# Mutating a minibinder against acetyl-coenzyme A carboxylase

The target is acetyl-coenzyme A carboxylase carboxyl transferase subunit beta, from Actinomycetes.

Target sequence: MSRITTDQLRHAVLDRGSFVSWDSEPLAVPVADSYARELAAARAATGADESVQTGEGRVFGRRVAVVACEFDFLGGSIGVAAAERITAAVERATAERLPLLASPSSGGTRMQEGTVAFLQMVKIAAAIQLHNQARLPYLVYLRHPTTGGVFASWGSLGHLTVAEPGALIGFLGHGSMSCSMATPSHPASKPPRIYGGMGSSTASLHWTGYDRCWIVR

Starting binder: MSKVKPLTKEEIKKLFKKVKKNGEINFPKELVKEIKKKAKEKGIDLKNFISLIIFLLLIYDFFFEKE

Folding the sequences together gives this model.
């Protein structure tokens, strides 16, 4: 299954030329030397400074805030710096009353940072709940994979959710396995159909146990 | 030489009615051909590109359904 890049996602979804980054230098966290080398290697290999990029753009002429994971950066894992970047973007979207478009692609929390990274998912979920309580749209495009704490906290809370065809969605990682076994995993484990070339394409609404999700059939 | 024209608001509404009613979106065959061409131009797999188009159509409905 071919995974789209963050750049391809932005160019396909946002109005042409409308993207403006909100990212500043990632929050510095104390790290062991081996982890510092992993971070440097990930930055060199991907050209990204963290596993998430945030900013704004326009969709059909309306300003939207954008949060998109970069899976090639340490598996899209969410550590303290990435979580702070996400939280700040969600809070800014709420303050500026913008719809929030999120596109997770992550195996979960960044294990190199231990349990502190898991606690950051609570901050993200809380920020998203406040955004939703302000009656602002939260629009989610799930990319392969979206599992673990990322799915549990912010990948599943969308007003409108669509999943990339064939994406692994649900609780498959550490600390969250019981939820994925109890959810209707049928859409996450069953590749979406596409009727291209036949003059039709099918999408259906499907429930994931936390929210509604459109699966391209 | 791309000739795919943007969908009109009325065409988008018709597509969304079919999704809401029977869970299907029917693209005319000529539009499917142009979608394939555009997907290739963007370097995106056809299935993924169609999924992104569905996402955009659903966003449009979400933004403008109450108009």
């Amino acid at each position: 299954m071919s995974r789209i890049t963050t750049d391809q996602l932005r160019h396909a979804v946002l109005d042409r030329g409308s993207f403006v980054s909100w990212d500043s230098e990632p929050l510095a966290v104390p790290v062991a030397d081996s982890y510092a080398r992993e971070l440097a290697a990930a930055r060199a290999a991907t050209g990204a400074d963290e596993s998430v990029q945030t900013g704004e753009g326009r969709v059909f002429g309306r300003r939207v805030a954008v949060v998109a994971c970069e899976f090639d950066f340490l598996g899209g894992s969410i550590g303290v710096a990435a979580a702070e970047r996400i939280t700040a973007a969600v809070e800014r979207a709420t303050a500026e009353r913008l719809p929030l478009l999120a596109s997770p692609s992550s195996g979960g929390t960044r294990m190199q940072e231990g349990t502190v990274a898991f606690l950051q998912m609570v901050k993200i979920a809380a920020a998203i709940q406040l955004h939703n309580q302000a009656r602002l749209p939260y629009l989610v495009y799930l990319r392969h994979p979206t599992t673990g704490g990322v799915f549990a906290s912010w990948g599943s809370l969308g007003h409108l959710t669509v999943a990339e065809p064939g994406a692994l969605i649900g609780f498959l990682g550490h600390g969250s396995m019981s939820c994925s076994m109890a959810t209707p995993s049928h859409p996450a484990s069953k590749p979406p159909r596409i009727y291209g070339g036949m003059g039709s394409s099918t999408a259906s609404l499907h429930w994931t146990g936390y929210d509604r999700c459109w699966i391209v059939r | 030489m791309s000739k795919v024209k943007p969908l009109t608001k009325e065409e988008i509404k018709k597509l969304f009615k079919k999704v809401k009613k029977n869970g299907e979106i029917n693209f005319p065959k000529e539009l499917v051909k142009e979608i394939k061409k555009k997907a290739k131009e963007k370097g995106i797999d056809l299935k993924n590109f169609i999924s992104l188009i569905i996402f955009l159509l659903l966003i449009y409905d979400f933004f403008f359904e109450k108009e």

All structures and outcomes here are computed predictions, not laboratory measurements.

## Val32Ile and Asn48Arg

The binder's Val32, in helix 2, has no stable target contact. Its Asn48, in helix 3, hydrogen-bonds to the target's Ser2 backbone and lies against Ile4 and Glu164. The Val32Ile/Asn48Arg form is predicted to grip the target more tightly, and both mutations carry forward.

The binder shifts, bringing Ile32 against target Ala203. Arg48 keeps the hydrogen bond, reaches target Met1 and forms a salt bridge with Glu164. Pairing opposite charges may help, but neither mutation is tested alone.

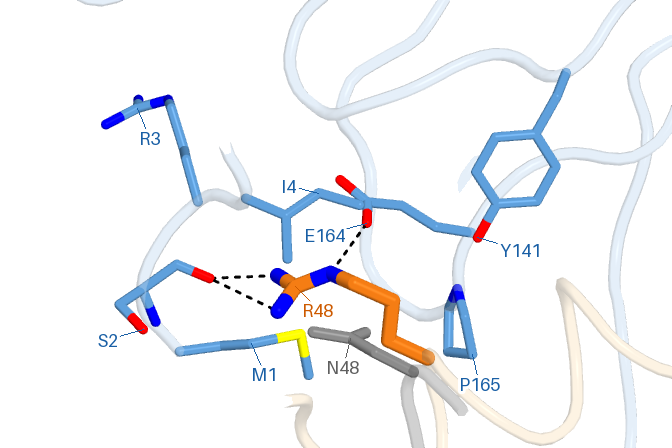
Asn48Arg near target Ser2, Ile4 and Glu164, with the old side chain gray, the new one orange and target residues blue. In every panel, a dashed line is a polar contact in that particular model; a bond that most other predictions lack is treated as absent in the text.

## Asn26Ser, Leu52Arg and Phe62Met

Binder loop residue Asn26 makes no lasting contact. In helix 3, Leu52 touches target Tyr141, and Phe62 touches target Pro137 and His159. When these mutations enter the best design so far, predicted binding declines sharply.

No reliable bound structure emerges. Placing charged arginine in a nonpolar contact is a plausible cause, though the other mutations may contribute.

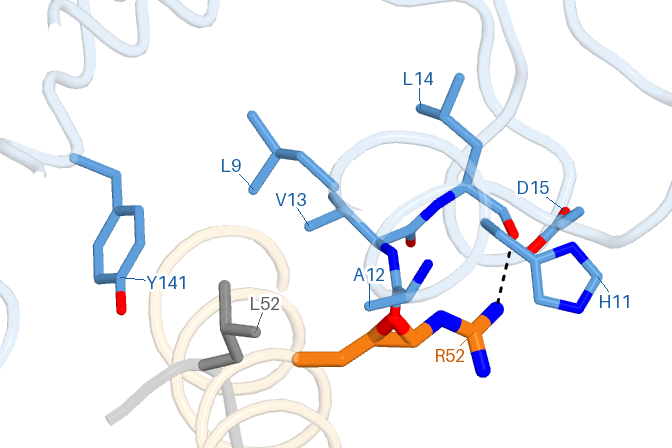
Leu52Arg near target Ala12, Val13 and Tyr141.

## Ile25Phe, Phe27His and Phe55Tyr

In the binder's loop, Ile25 grazes target Tyr195 and Gly196, and Phe27 grazes target Thr202 and Ala203. Phe55, in helix 3, nestles among target Val13, Leu101, Leu139, Val140, Tyr141, Leu160 and Val162. The variant's modelled interaction loses much of its strength.

Its placement is uncertain. Tyrosine's hydroxyl may be costly to bury in so greasy a pocket, but the loop mutations could also be responsible.

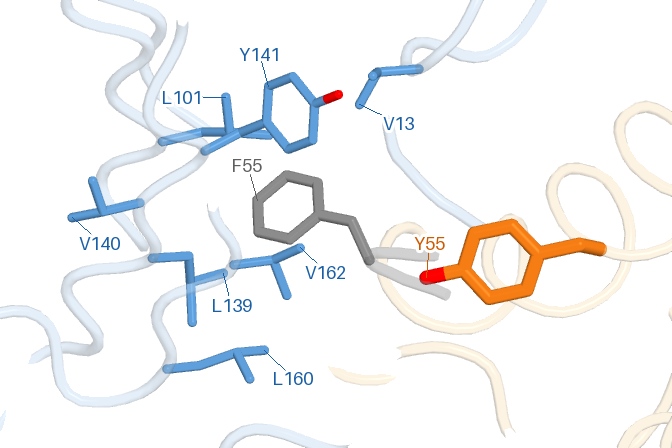
Phe55Tyr, overlaid on the earlier pose, among target Val13, Leu101, Leu139 and Tyr141.

## Lys5Asn, Asn26Ile and Ile50Phe

Binder loop residues Lys5 and Asn26 lack stable contacts, while Ile50, in helix 3, rests on target Trp207. This form is predicted to hold the target more tightly, and all three mutations are kept.

In a shifted pose, Asn5 meets target Ala12, Ile26 brushes target Thr202, and Phe50 meets target Val216. Binder Val4 now touches target Ile4, and binder Lys9 hydrogen-bonds to the target backbone at Val13 and Leu14. Engaging the binder's N-terminal region may explain the gain, which cannot be assigned to one mutation.

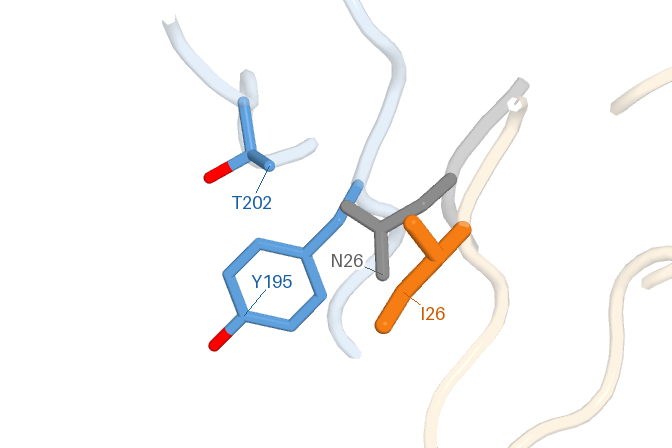
Asn26Ile near target Tyr195 and Thr202, with the old binder overlaid on the new pose.

## Glu24Ile

Glu24 sits in a binder loop without a steady target partner. With Glu24Ile, computed binding falls steeply.

Ile24 has no partner either, so contacts do not explain the loss. Exchanging a charge for a branched hydrophobic group might alter the loop's shape.

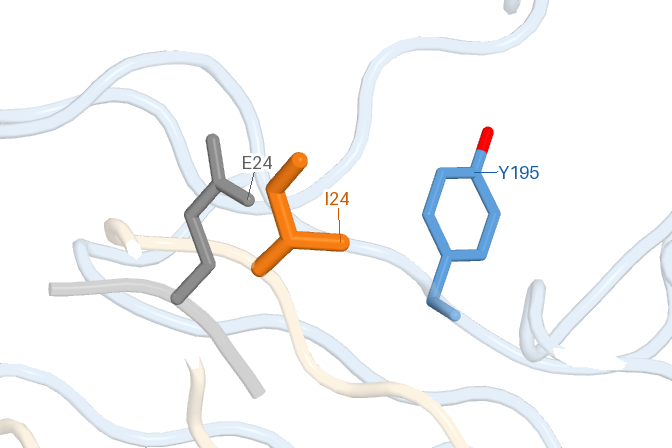
Glu24Ile near target Tyr195.

## Ile59Glu

Binder Ile59, in helix 3, presses against target Phe60 and Leu139. The Ile59Glu variant's predicted interaction is far weaker than that of the best design so far.

The binder cannot be placed with confidence. A carboxylate gives up favorable interactions with water when buried, and these nonpolar neighbors probably offer little in return.

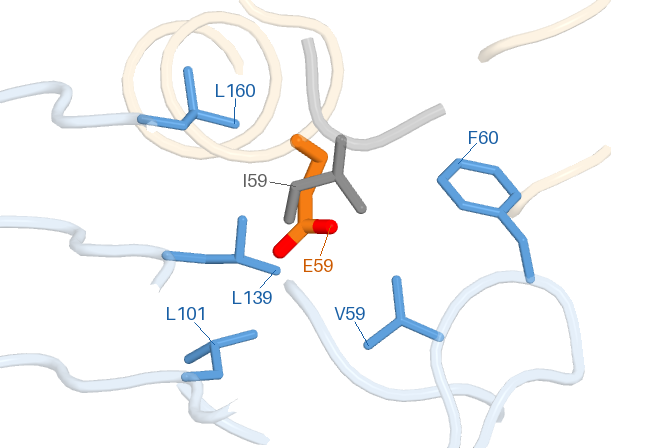
Ile59Glu, overlaid on the earlier pose, near target Phe60 and Leu139.

## Arg48His and Leu58Ile

Binder Arg48 contacts target Ser2, Ile4 and Glu164, while Leu58, further along helix 3, touches target Leu160 and Pro192. The Arg48His/Leu58Ile form is expected to grip about as tightly, and neither mutation is adopted.

The pose shifts. His48 lies against target Arg3 and Ile4 without the salt bridge or hydrogen bond, and Ile58 retains target Leu160. Gains elsewhere, including a hydrogen bond from binder Asn5 to the target's Ala12 backbone, may compensate. The salt bridge thus appears replaceable.

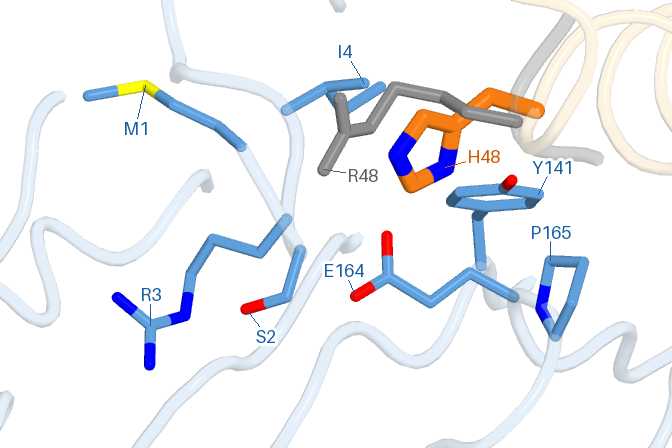
Arg48His near target Arg3, Ile4 and Glu164.

## Ile12Leu

Binder Ile12, in helix 1, leans on target Phe60. When Ile12Leu is introduced, predicted binding holds roughly steady, and isoleucine stays.

Leu12 touches the same ring, although binder Ile59 loses contact with it. The two isomers probably supply similar nonpolar surface here.

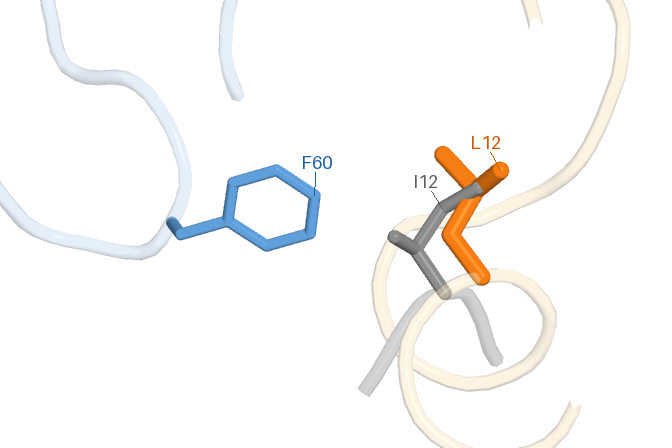
Ile12Leu beside target Phe60.

## Phe50Met, Phe55Leu and Leu56Asn

In binder helix 3, Phe50 touches target Val216, Phe55 fills its hydrophobic pocket, and Leu56 touches target Val13 and Phe60. The variant's computed interaction loses a great deal of strength.

Met50 meets target Trp207, Leu55 retains only target Leu101 and Tyr141, and Asn56 hydrogen-bonds to the target's Val13 backbone. The binder moves, losing its Lys9 hydrogen bonds. Reduced hydrophobic packing likely outweighs the new bond, though each mutation's share is unknown.

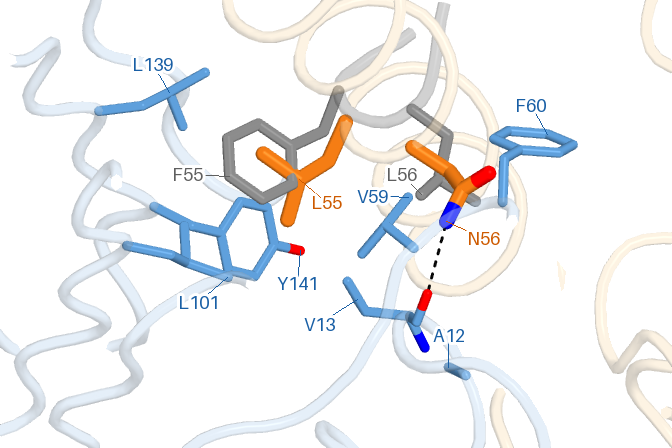
Phe55Leu and Leu56Asn near target Val13, Phe60, Leu101 and Tyr141.

## Ile25Met, Ile32Tyr and Leu52Phe

Binder Ile25 and Ile32 have no stable contacts in the current pose, while Leu52 sits against target Ala12 and Tyr141. This form is predicted to grip far less tightly.

No dependable pose is found. The larger rings might crowd the interface at position 52 or disturb the binder's fold at position 32.

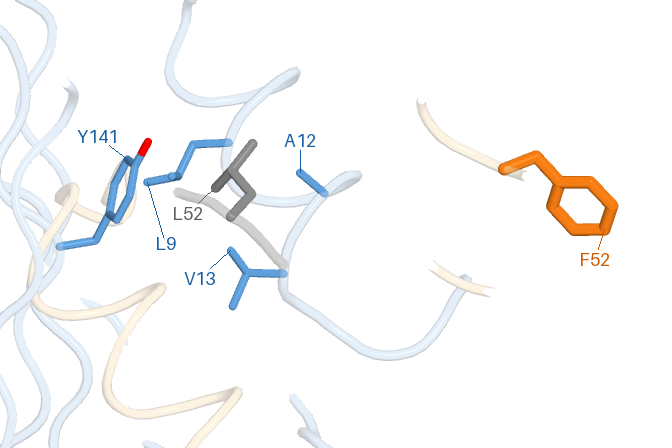
Leu52Phe, overlaid on the earlier pose, near target Ala12 and Tyr141.

## Ile25Leu

Binder loop residue Ile25 has no consistent target partner. When Ile25Leu enters the best design so far, predicted binding improves, and the mutation carries forward.

Leu25 only brushes target Trp214, while binder Asn5 gains a hydrogen bond to the target's Ala12 backbone. With so little direct contact, the benefit may be indirect: moving the side chain's branch point could help the binder settle.

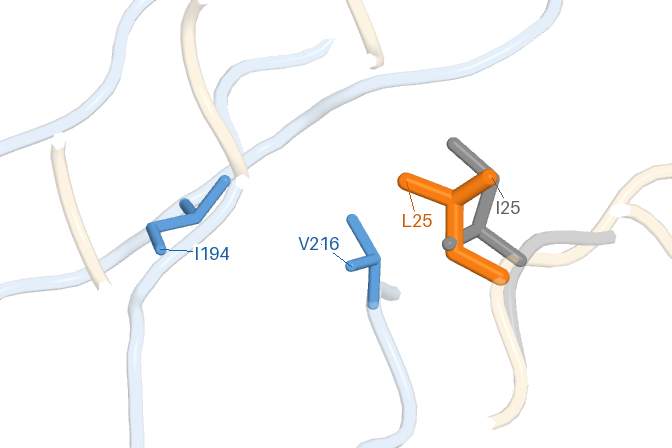
Ile25Leu near target Ile194 and Val216.

## Phe27Tyr

Phe27, in the same binder loop, now makes no lasting target contact. The Phe27Tyr variant's modelled interaction is much weaker.

Tyr27 makes none either, yet the binder shifts. Its Val4 leaves target Ile4, Gln8 and Ala12, while its Asn5 reaches target His11. The hydroxyl may disturb packing within the binder, but local contacts offer no explanation.

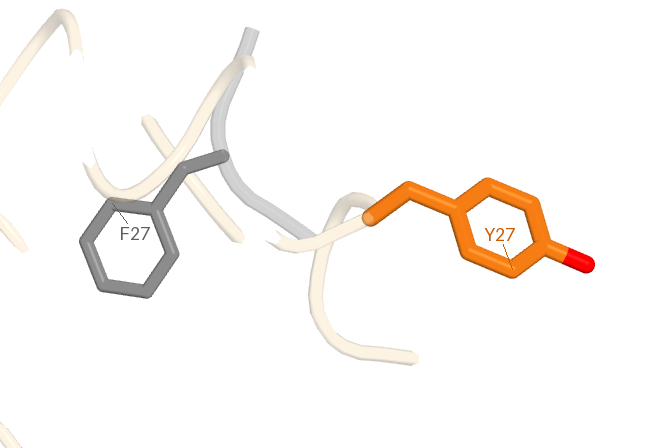
Phe27Tyr, with the old binder overlaid on the new pose and no target residue close enough to draw.

## Phe62Glu

Binder Phe62, late in helix 3, lies against target Pro137 and His159. The Phe62Glu form is expected to hold the target far more loosely.

Its bound position is unresolved. An aromatic face packs well against proline and histidine rings, and a flexible, charged glutamate probably cannot replace it.

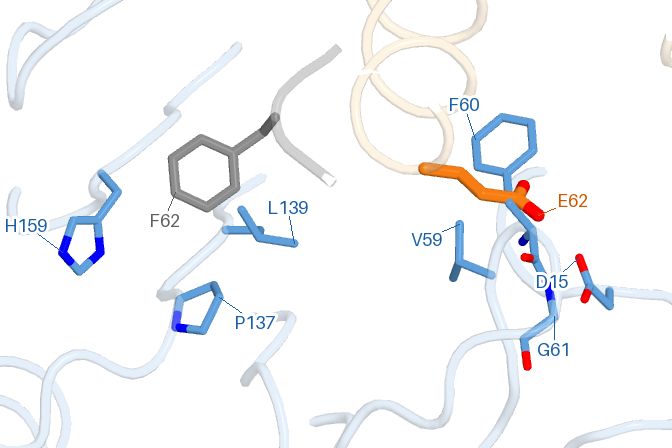
Phe62Glu, overlaid on the earlier pose, near target Pro137, Leu139 and His159.

## Tyr60Arg

The binder's Tyr60, in helix 3, rests on the target's Phe60. With Tyr60Arg, computed binding declines greatly.

Arg60 still touches that ring, but the pose changes. Binder Gly43 and Ile44 engage target Gln8, while binder Val4 loses contacts and Asn5 loses its hydrogen bond. Ring-against-ring packing may help set the binder's orientation.

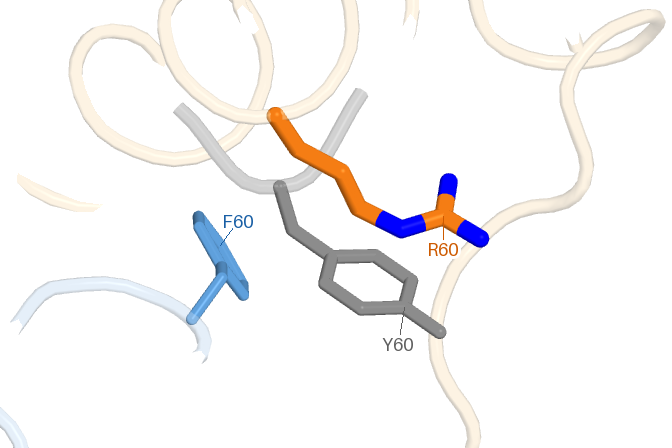
Tyr60Arg beside target Phe60.

## Phe27Val, Lys36His and Ile54Leu

Binder Phe27 and helix 2 residue Lys36 lack steady contacts, whereas Ile54, in helix 3, touches target Leu205. The variant's predicted interaction falls far below that of the best design so far.

No trustworthy pose results. Losing Phe27 is a reasonable suspect, given the result with tyrosine, but this design does not isolate it.

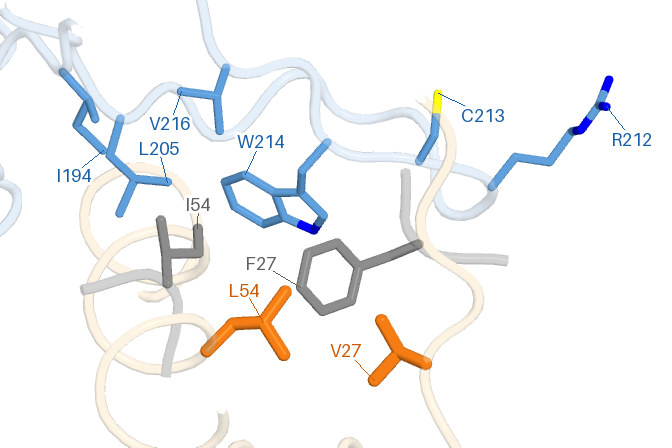
Phe27Val and Ile54Leu, overlaid on the earlier pose, with target Ile194, Leu205 and Trp214.

## Leu25Lys, Pro28Tyr and Phe63Tyr

In the binder's loop, Leu25 grazes target Trp214 and Pro28 has no stable partner. Phe63, in helix 3, sits among target Arg62, Val64, Pro99 and Leu139. This form is predicted to grip much less tightly.

Its contacts cannot be read reliably. The added hydroxyl may suit that largely nonpolar site poorly, or the new charge and lost proline may reshape the loop.

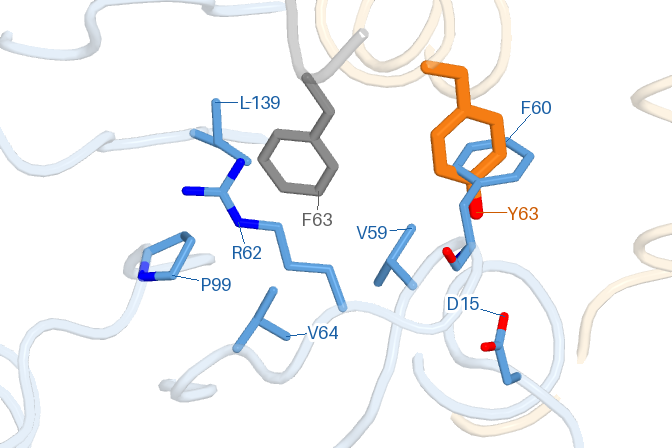
Phe63Tyr, overlaid on the earlier pose, among target Arg62, Val64, Pro99 and Leu139.

## Lys13Arg, Leu25Met and Ile32Asn

Binder Lys13, in helix 1, touches target Phe60, Leu25 skims target Trp214, and Ile32 has no lasting contact. When these mutations are introduced, modelled binding drops sharply.

With no credible pose, the cause is unclear. Polar asparagine, which favors helices less than isoleucine does, might unsettle helix 2.

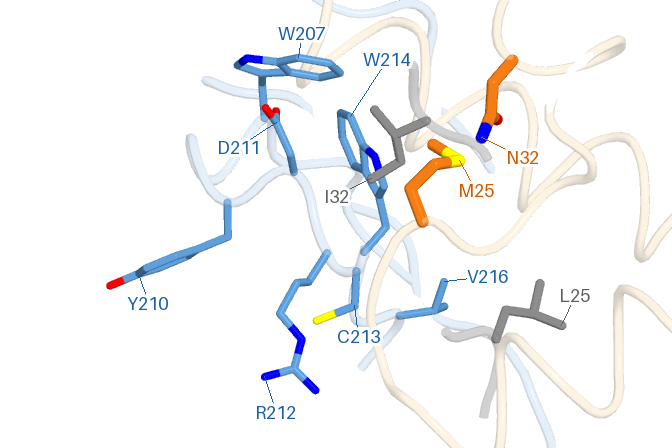
Ile32Asn and Leu25Met, overlaid on the earlier pose, with target Trp207, Trp214 and Val216.

## The final design and what the target wants

The best design overall carries Lys5Asn, Ile25Leu, Asn26Ile, Val32Ile, Asn48Arg and Ile50Phe. It is predicted to bind far better than the starting binder, with a confidently modelled interface.

Final binder: MSKVNPLTKEEIKKLFKKVKKNGELIFPKELIKEIKKKAKEKGIDLKRFFSLIIFLLLIYDFFFEKE

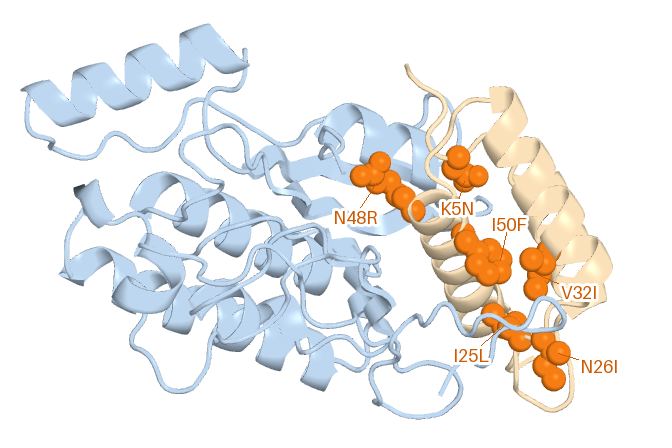
The final complex, with the target pale blue, the binder pale orange and side chains that differ from the start as orange spheres.

The predictions favor a hydrophobic face on binder helix 3. Phe55 fills the pocket around target Leu101 and Tyr141, Phe62 covers target Pro137 and His159, and Phe63 sits by target Val64 and Pro99. Binder Leu56, Ile59 and aromatic Tyr60 gather around target Phe60, joined by isoleucine or leucine at position 12. Binder Phe50 ends up against target Trp207 and Trp214.

Polar side chains are favored where they find partners. Binder Ser51 hydrogen-bonds to target Tyr141, and binder Asn5 and Lys9 bond to the target backbone from Ala12 to Leu14. Lys9 also pairs with target Asp15, and Arg48 with target Glu164, although His48 is tolerated alongside Ile58.

The predictions disfavor glutamate at binder positions 59 and 62 and arginine at 60. Replacing Leu52, Phe55 or Phe63 also looks risky, though that evidence comes only from combined mutations. Finally, they favor Glu24, Leu25 and Phe27 in the binder's loop, where having little target contact does not make a residue safe to change.